A minibinder for a ricin B lectin domain protein

The target is a ricin B lectin domain-containing protein from Rhodocollybia butyracea: MPGPESGVYIITSLCGQGGTVGVPNPTNPSRPPQSEPLVTVPHDFLQNKWHIFRSLQDGPYMITSVSSFYMLTGVQDDNSVIATNDRTESAEWEITGFDNQAPDLYVIHRSRGSQAWTVEAEQTPETQSPITVSTLQLDENLPPKPTQLFKFSRLD

The starting binder has 63 residues: MTWKELEKKTEKILKKYKDASPKDPELRKELEKLEKDLNEIVPKGKVQVWKNKEGKLMVAFEL

Co-folded model of the target and the binder:
Amino acid sequence: MPGPESGVYIITSLCGQGGTVGVPNPTNPSRPPQSEPLVTVPHDFLQNKWHIFRSLQDGPYMITSVSSFYMLTGVQDDNSVIATNDRTESAEWEITGFDNQAPDLYVIHRSRGSQAWTVEAEQTPETQSPITVSTLQLDENLPPKPTQLFKFSRLD
Amino acid sequence: MTWKELEKKTEKILKKYKDASPKDPELRKELEKLEKDLNEIVPKGKVQVWKNKEGKLMVAFEL
Repeated sequence: MPGPESGVYIITSLCGQGGTVGVPNPTNPSRPPQSEPLVTVPHDFLQNKWHIFRSLQDGPYMITSVSSFYMLTGVQDDNSVIATNDRTESAEWEITGFDNQAPDLYVIHRSRGSQAWTVEAEQTPETQSPITVSTLQLDENLPPKPTQLFKFSRLD
Repeated sequence: MTWKELEKKTEKILKKYKDASPKDPELRKELEKLEKDLNEIVPKGKVQVWKNKEGKLMVAFEL
């Protein structure tokens, strides 16, 4: 299944009560953060908007924050998905649809890899559960688990 | 101007300049043109360019 069109989105986890993907509010709003974890946040949270851009046809995506501070997404050594101003920590992503009847549902995984964005079960948007990477289940006979499914809602 | 048009323009630049330094003056001229195109839909948008750890030329948009 094709990935999303480039644009600006809210990304909602299908795990549990469904929070949106965001970054925590900055401790000091006058200073850009160097690195922040991606976490689930409420739907009306200020820092939950993402630019999704594919610069090469059929190539990987960049996912970057749309907020007061521009940040790239990447993965830390502990498998946390982060927003970072350090370009060397940034990643390219594959964003893959799996069901014609749910065309806004996707998995997000590392380019040339199987490590996928994951939110563990039993969370609420207010809990700020971390987004990590873990092995994506790509068995053609089994659907992806809700812990690795995301709804992309176009804003522009 | 649409995101799809920006995708195509970015792809052409990345293919032509894949081995160039991010500071290459011809690349920078092309990125300035790309940024003007971006500014038609994101007035304060900026084009970012760098090489990643594998040496791949990367372009992204700051909105």

The binder's first helix lies against target Ser6, Gly7, His51 and the stretch from Phe53 to Leu56. Its two strands reach target His51, Phe53, Met62, Tyr70, Leu72, Arg87 and Glu92. Every structure and effect on binding described here comes from computation, not experiment. Each mutant is built on the current lead, initially the starting binder, and its swaps are kept only if it becomes the new lead.

The first mutant is p.Trp3Gln/p.Glu7Thr. Binder Trp3 lies against target Ser6, Gly7, His51 and Phe53 and hydrogen-bonds to Asp156, while binder Glu7 hydrogen-bonds to target Ser6 and touches Phe53 and Arg54. With these swaps, the binder is predicted to bind far less avidly. No reliable pose emerges, plausibly because both smaller side chains leave the helix with less grip.

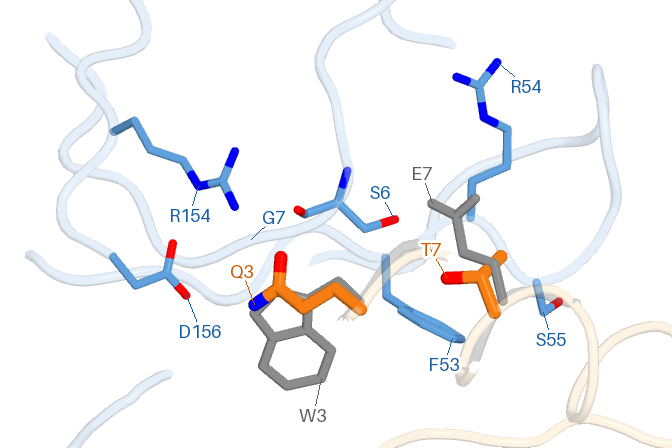
p.Trp3Gln/p.Glu7Thr laid onto the lead's pose near target Ser6, Phe53 and Asp156, with old side chains gray, new ones orange and target residues blue. Each close-up shows one of several predicted models, with close polar atoms joined by dashes; the text counts only contacts that most of the models share.

Consider p.Glu7Val/p.Lys56Arg, which alters the binder's hydrogen bond donor-acceptor pairing with target Ser6 and its salt bridge to target Glu92. Predicted binding worsens greatly, and the complex cannot be modelled with confidence. Arginine keeps the charge whereas valine has no polar group, so position 7 is the likelier suspect.

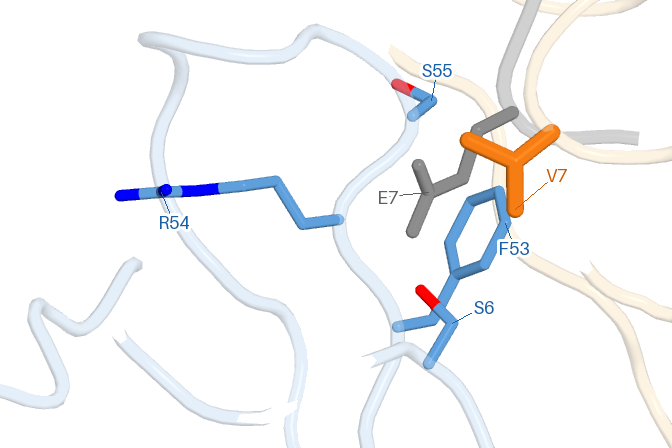
p.Glu7Val beside target Ser6, Phe53 and Arg54.

In p.Gln48Trp/p.Trp50His, the outgoing Gln48 touches target Tyr70 and hydrogen-bonds to Arg87, and the outgoing Trp50 rests on target Met62, Leu72 and Arg87. If both swaps are introduced, the computed verdict is essentially no change. The new Trp48 covers target Met71, Leu72 and Arg87, and His50 hydrogen-bonds to target Ser90. One tryptophan may be standing in for the other, but the lead stays.

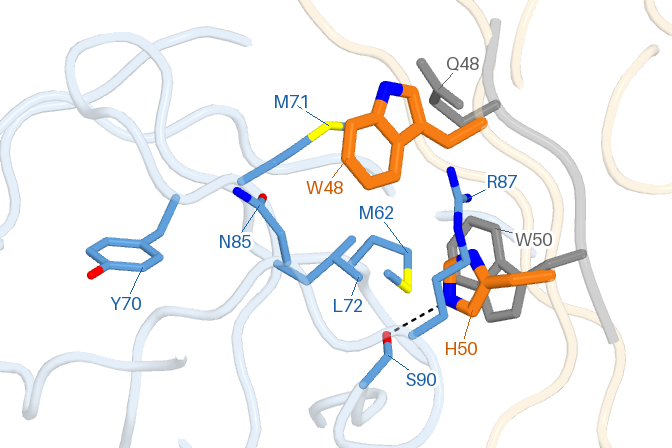
p.Gln48Trp/p.Trp50His among target Met62, Met71, Leu72, Arg87 and Ser90.

The mutant p.Glu11Ile/p.Gln48Glu changes the binder's contacts with target Leu56 and with target Tyr70 and Arg87, respectively. Judged against the current lead, it confers diminished predicted binding. Yet Ile11 touches target Ser55, Leu56 and Gln57, and Glu48 forms a salt bridge with target Arg87. Binder Lys53 loses its hydrogen bond to the backbone of target Thr88, but the contacts offer no clear explanation.

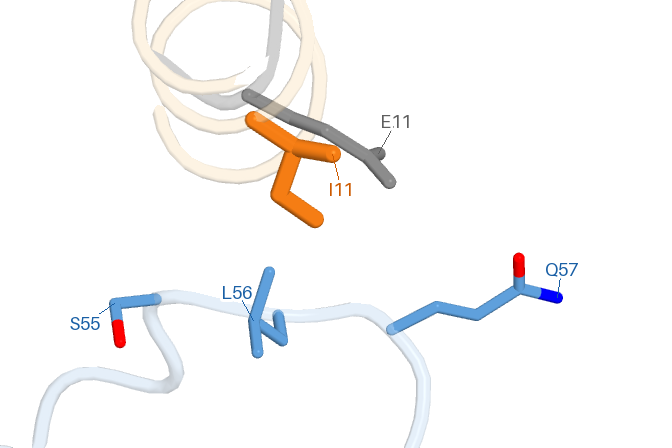
p.Glu11Ile beside target Ser55, Leu56 and Gln57.

Next, p.Thr10Phe/p.Asn52Tyr replaces a threonine lying against target Phe53 and Ser55 and an asparagine that grazes target Glu92. With these rings, the modelled binder binds far less avidly and finds no dependable pose. Either may be too bulky for its place.

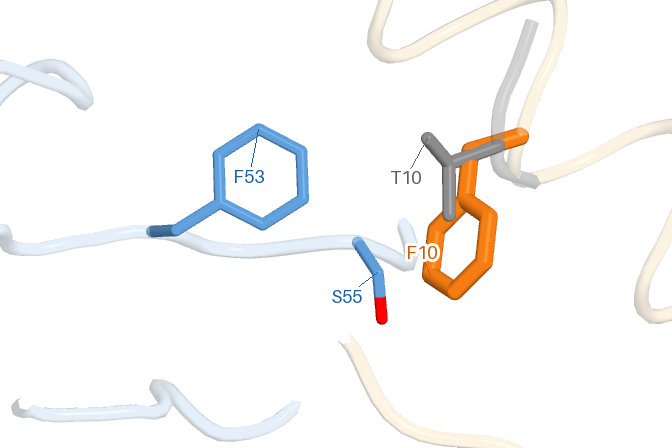
p.Thr10Phe laid onto the lead's pose, with target Phe53 and Ser55.

Consider p.Leu6Phe/p.Glu40Gly, where binder Leu6 only brushes target Phe53 and binder Glu40, in the second helix, has no lasting target contact. Computed binding falls sharply. Phe6 does settle against target Phe53, but binder Val49 and Lys53 lose their hydrogen bonds to target Arg87 and Thr88. The larger ring may disturb how the strands sit, or glycine may loosen its helix.

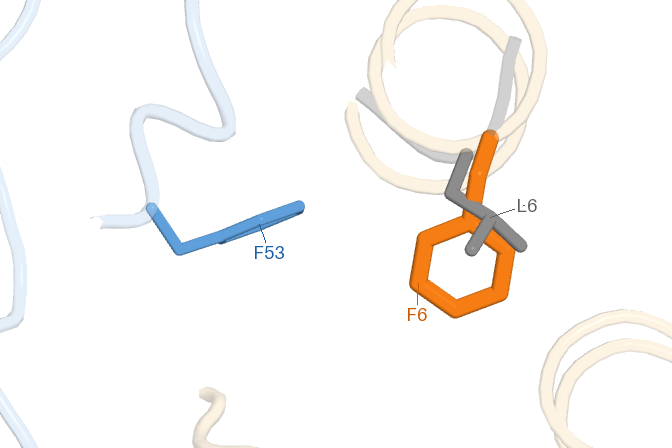
p.Leu6Phe beside target Phe53.

The mutant p.Glu7Gln/p.Phe61Pro removes the glutamate at target Ser6 and a phenylalanine lying against target His51 and Phe53. If it is introduced, the predicted verdict is impairment. Gln7 keeps the hydrogen bond but leaves target Phe53, while Pro61 still touches both target rings. Proline offers less surface and suits a strand poorly, which may contribute.

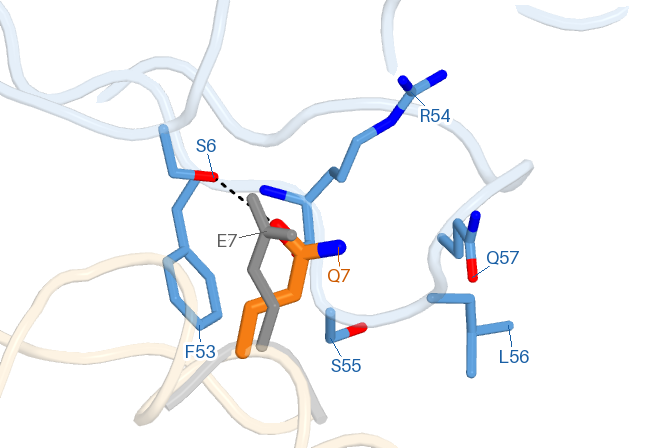
p.Glu7Gln near target Ser6, Phe53, Arg54 and Ser55.

In p.Glu11Lys/p.Lys53Arg, the old residues touch target Leu56 and Thr88, respectively. Against the current lead, the pair confers greatly diminished binding in the model. Arg53 preserves the hydrogen bond to the backbone of target Thr88, whereas Lys11 merely skims target Ser55, Leu56 and Gln57. Looser packing or the reversed charge at position 11 may be responsible.

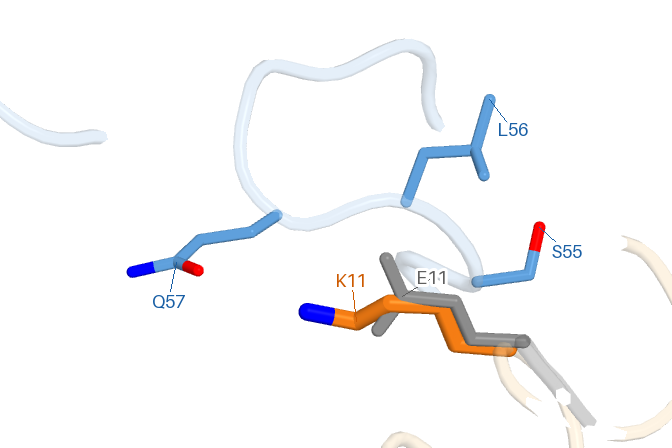
p.Glu11Lys beside target Ser55, Leu56 and Gln57.

The mutant p.Glu11Arg/p.Phe61Asp changes the binder residue at target Leu56 and the ring at target His51 and Phe53. With it, the binder is expected to bind far less avidly. No trustworthy pose results. Burying aspartate against aromatic rings is probably costly, and position 11 is again positive.

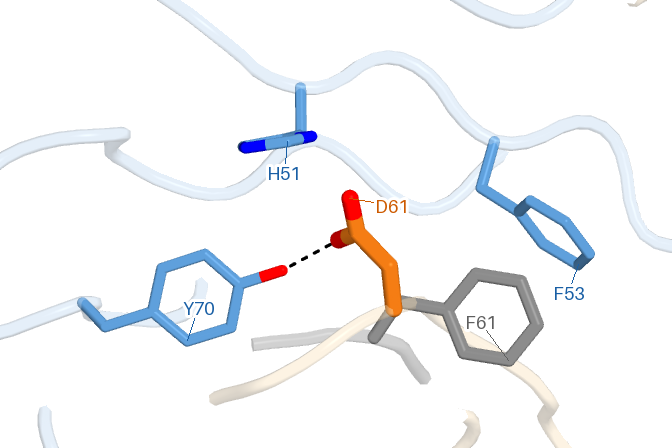
p.Phe61Asp near target His51, Phe53 and Tyr70.

Consider p.Glu7Asp/p.Phe61Ile, which replaces two binder residues that both touch target Phe53. Predicted binding is much worse, and the pose is uncertain. Charge and hydrophobicity are conserved, suggesting that reach or shape matters at one or both positions.

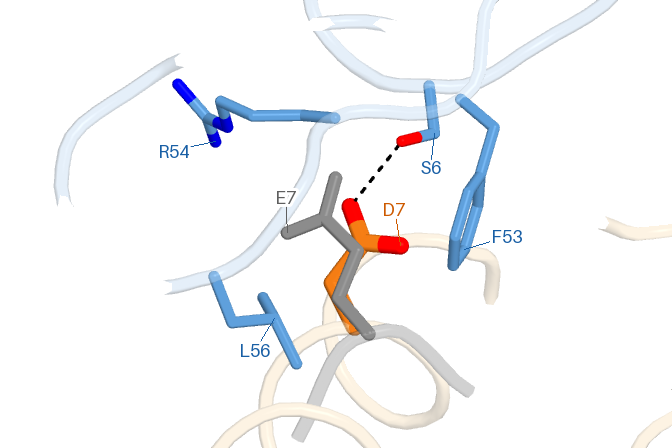
p.Glu7Asp near target Ser6, Phe53 and Arg54.

In p.Trp50Lys/p.Phe61His, the binder gives up the ring on target Met62, Leu72 and Arg87 and the ring on target His51 and Phe53. If both go, the computed verdict is severe impairment, with no convincing pose. Two hydrophobic contacts become more polar, and lysine may also be repelled by target Arg87.

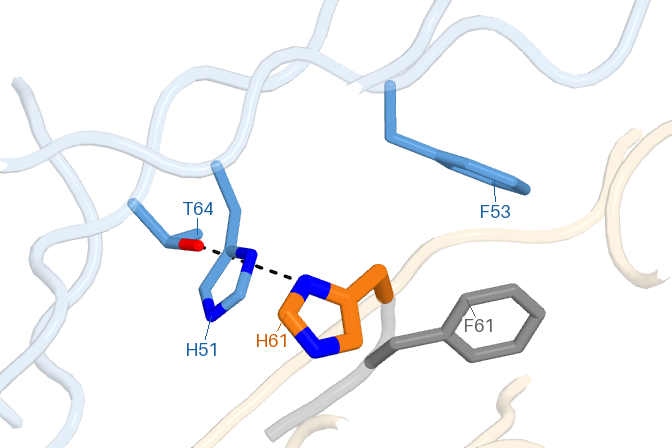
p.Phe61His near target His51, Phe53 and Thr64.

The mutant p.Asn39Gln/p.Glu40Gly alters two second-helix residues with no persistent target contact. Judged against the current lead, it confers about the same predicted binding and is not kept. Neither new residue engages the target, and binder Lys53 loses its hydrogen bond to target Thr88 at no evident cost. Since Gly40 is tolerated here, Phe6 probably caused the earlier loss with p.Leu6Phe/p.Glu40Gly.

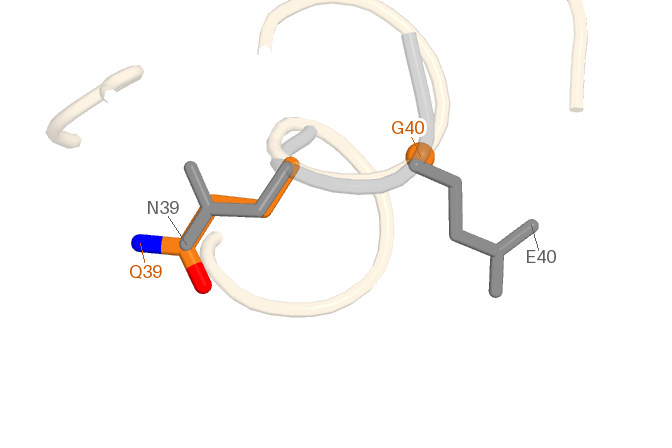
p.Asn39Gln/p.Glu40Gly, with no target residue near enough to draw.

Next, p.Leu6Ala/p.Glu62Ala trims the leucine near target Phe53 and a glutamate resting on target Tyr70. With these swaps, the modelled binder binds far less avidly. Binder Ala62 and Gln48 touch target Met71 instead of Tyr70, and the backbone hydrogen bond from binder Val49 to target Arg87 disappears, as it does with Phe6. Leucine may be the right size to hold helix and strands in register.

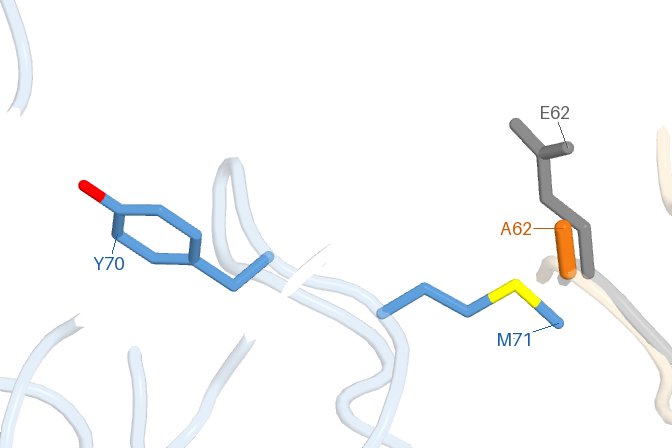
p.Glu62Ala beside target Tyr70 and Met71.

Consider p.Glu11Asp/p.Leu63Ile, where the old residues touch target Leu56 and His51, respectively. Predicted binding improves, and this mutant becomes the current lead. Asp11 still touches target Leu56 and adds a backbone-to-backbone hydrogen bond with Ser55, while Ile63 reaches target Val66 as well as His51. Binder Gln48 and Glu62 move from target Tyr70 to Met71. A closer fit at either swapped position could explain the gain.

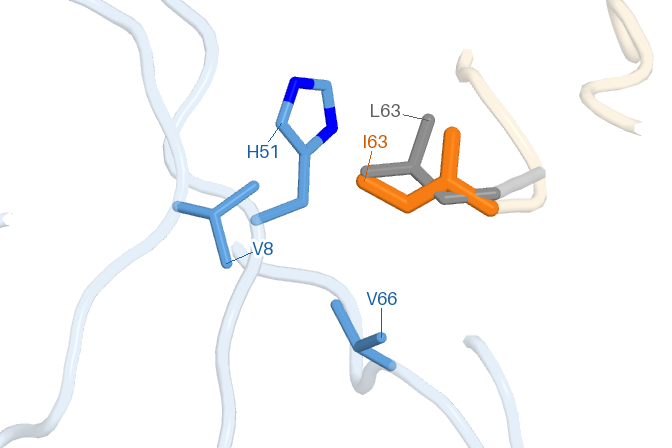
p.Leu63Ile among target Val8, His51 and Val66.

In p.Gln48Pro/p.Lys53Leu, the outgoing glutamine touches target Met71 and hydrogen-bonds to Arg87, and the outgoing lysine touches target Thr88. If these swaps are introduced, the predicted verdict is heavy impairment. The binder has no reliable placement. Proline may distort the strand just before binder Val49, though leucine could share the blame.

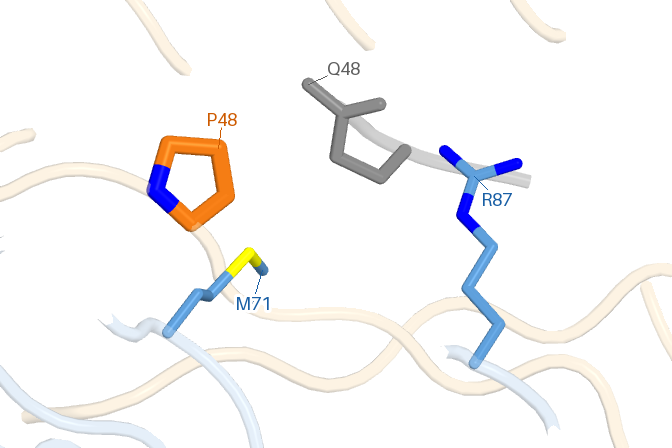
p.Gln48Pro laid onto the lead's pose, with target Met71 and Arg87.

The mutant p.Thr10Met/p.Leu14Tyr replaces the threonine on target Phe53 and a leucine that now only grazes target Ser55 and Leu56. Against the current lead, it confers much weaker computed binding, without a settled pose. As with Phe10, a larger residue at position 10 may not fit, but the tyrosine cannot be ruled out.

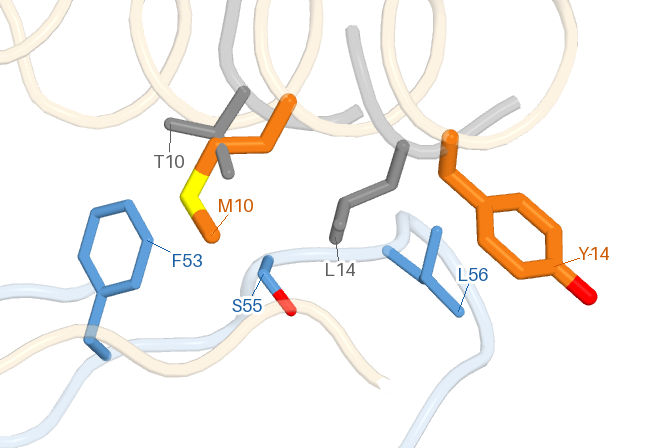
p.Thr10Met/p.Leu14Tyr laid onto the lead's pose, with target Phe53, Ser55 and Leu56.

In p.Glu7Asp/p.Ala60Gly, the old glutamate contacts target Ser6, Phe53 and Arg54, and the old alanine brushes target Thr64 and Met71. With this pair, the binder is predicted to bind far less avidly. The pose shifts: Asp7 keeps the hydrogen bond to target Ser6 but leaves Phe53 and Arg54, and binder Trp3 also loses target Phe53. The shorter acid may pull the helix out of place, and glycine may slacken the strand.

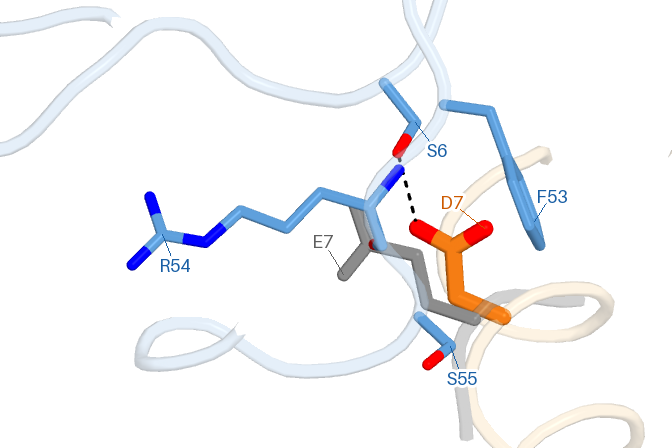
p.Glu7Asp near target Ser6, Phe53, Arg54 and Ser55.

Consider p.Leu14Phe/p.Ala60Lys, at two binder positions in only glancing contact, one with target Ser55 and Leu56, the other with target Thr64 and Met71. Modelled binding improves, making this the current lead. Phe14 scarcely meets the target, but Lys60 lies along target Thr64, Tyr70 and Leu72 and hydrogen-bonds to the Tyr70 backbone. Binder Val59 gains contact with target Phe53, and binder Glu62 returns to target Tyr70. Lysine's long nonpolar stem and polar tip seem well suited here, although neither swap is tested alone.

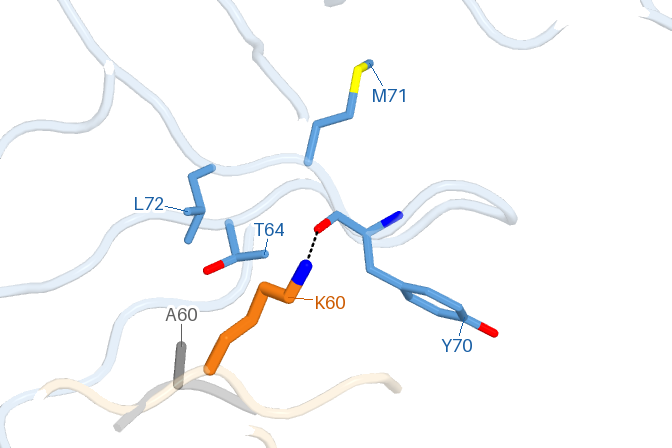
p.Ala60Lys among target Thr64, Tyr70, Met71 and Leu72.

The mutant p.Leu6Val/p.Phe61Tyr changes the leucine that skims target Phe53 and the ring against target His51 and Phe53. If it is introduced, the computed verdict is severe impairment. No credible pose is found. Valine may leave a gap, or the added hydroxyl may lack room.

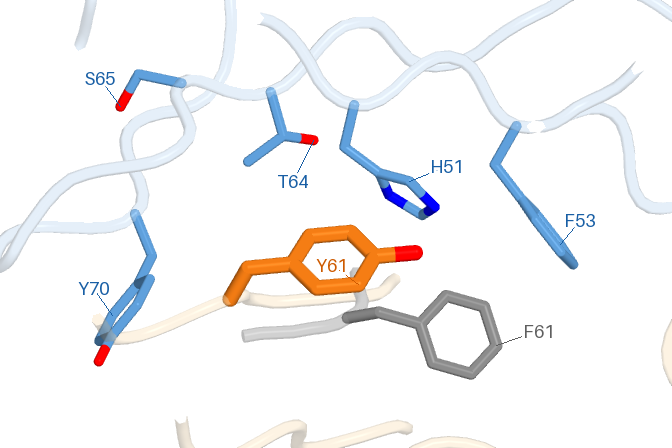
p.Phe61Tyr laid onto the lead's pose, with target His51, Phe53 and Thr64.

The best design, with a confidently predicted interface, carries p.Glu11Asp/p.Leu14Phe/p.Ala60Lys/p.Leu63Ile: MTWKELEKKTDKIFKKYKDASPKDPELRKELEKLEKDLNEIVPKGKVQVWKNKEGKLMVKFEI

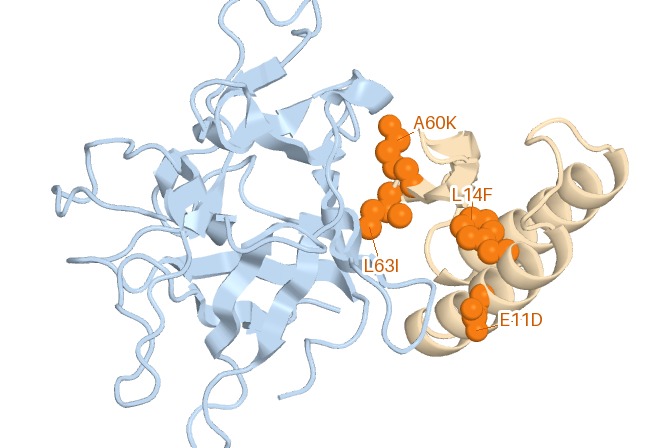
The final complex, with the target pale blue, the binder pale orange and side chains that differ from the start as orange spheres.

The predictions favor a binder that encloses target His51 and Phe53 with the rings of Trp3 and Phe61, supported by a compact Thr10, Val59 and an Ile63 that extends to target Val66. They favor a full-length glutamate at binder position 7, bonded to target Ser6, and a short acid at position 11, beside target Leu56. On the strands, they favor a large aromatic against target Leu72 and Arg87, from position 50 or perhaps 48, a long Lys60 reaching the backbone of target Tyr70, and Lys56 paired with target Glu92. Binder positions 39 and 40 appear tolerant.

Because swaps come in pairs, individual blame remains an inference. Still, the predictions argue against resizing binder Leu6, replacing Glu7 or Phe61 even conservatively, enlarging Thr10, making position 11 positive, or putting proline into either strand.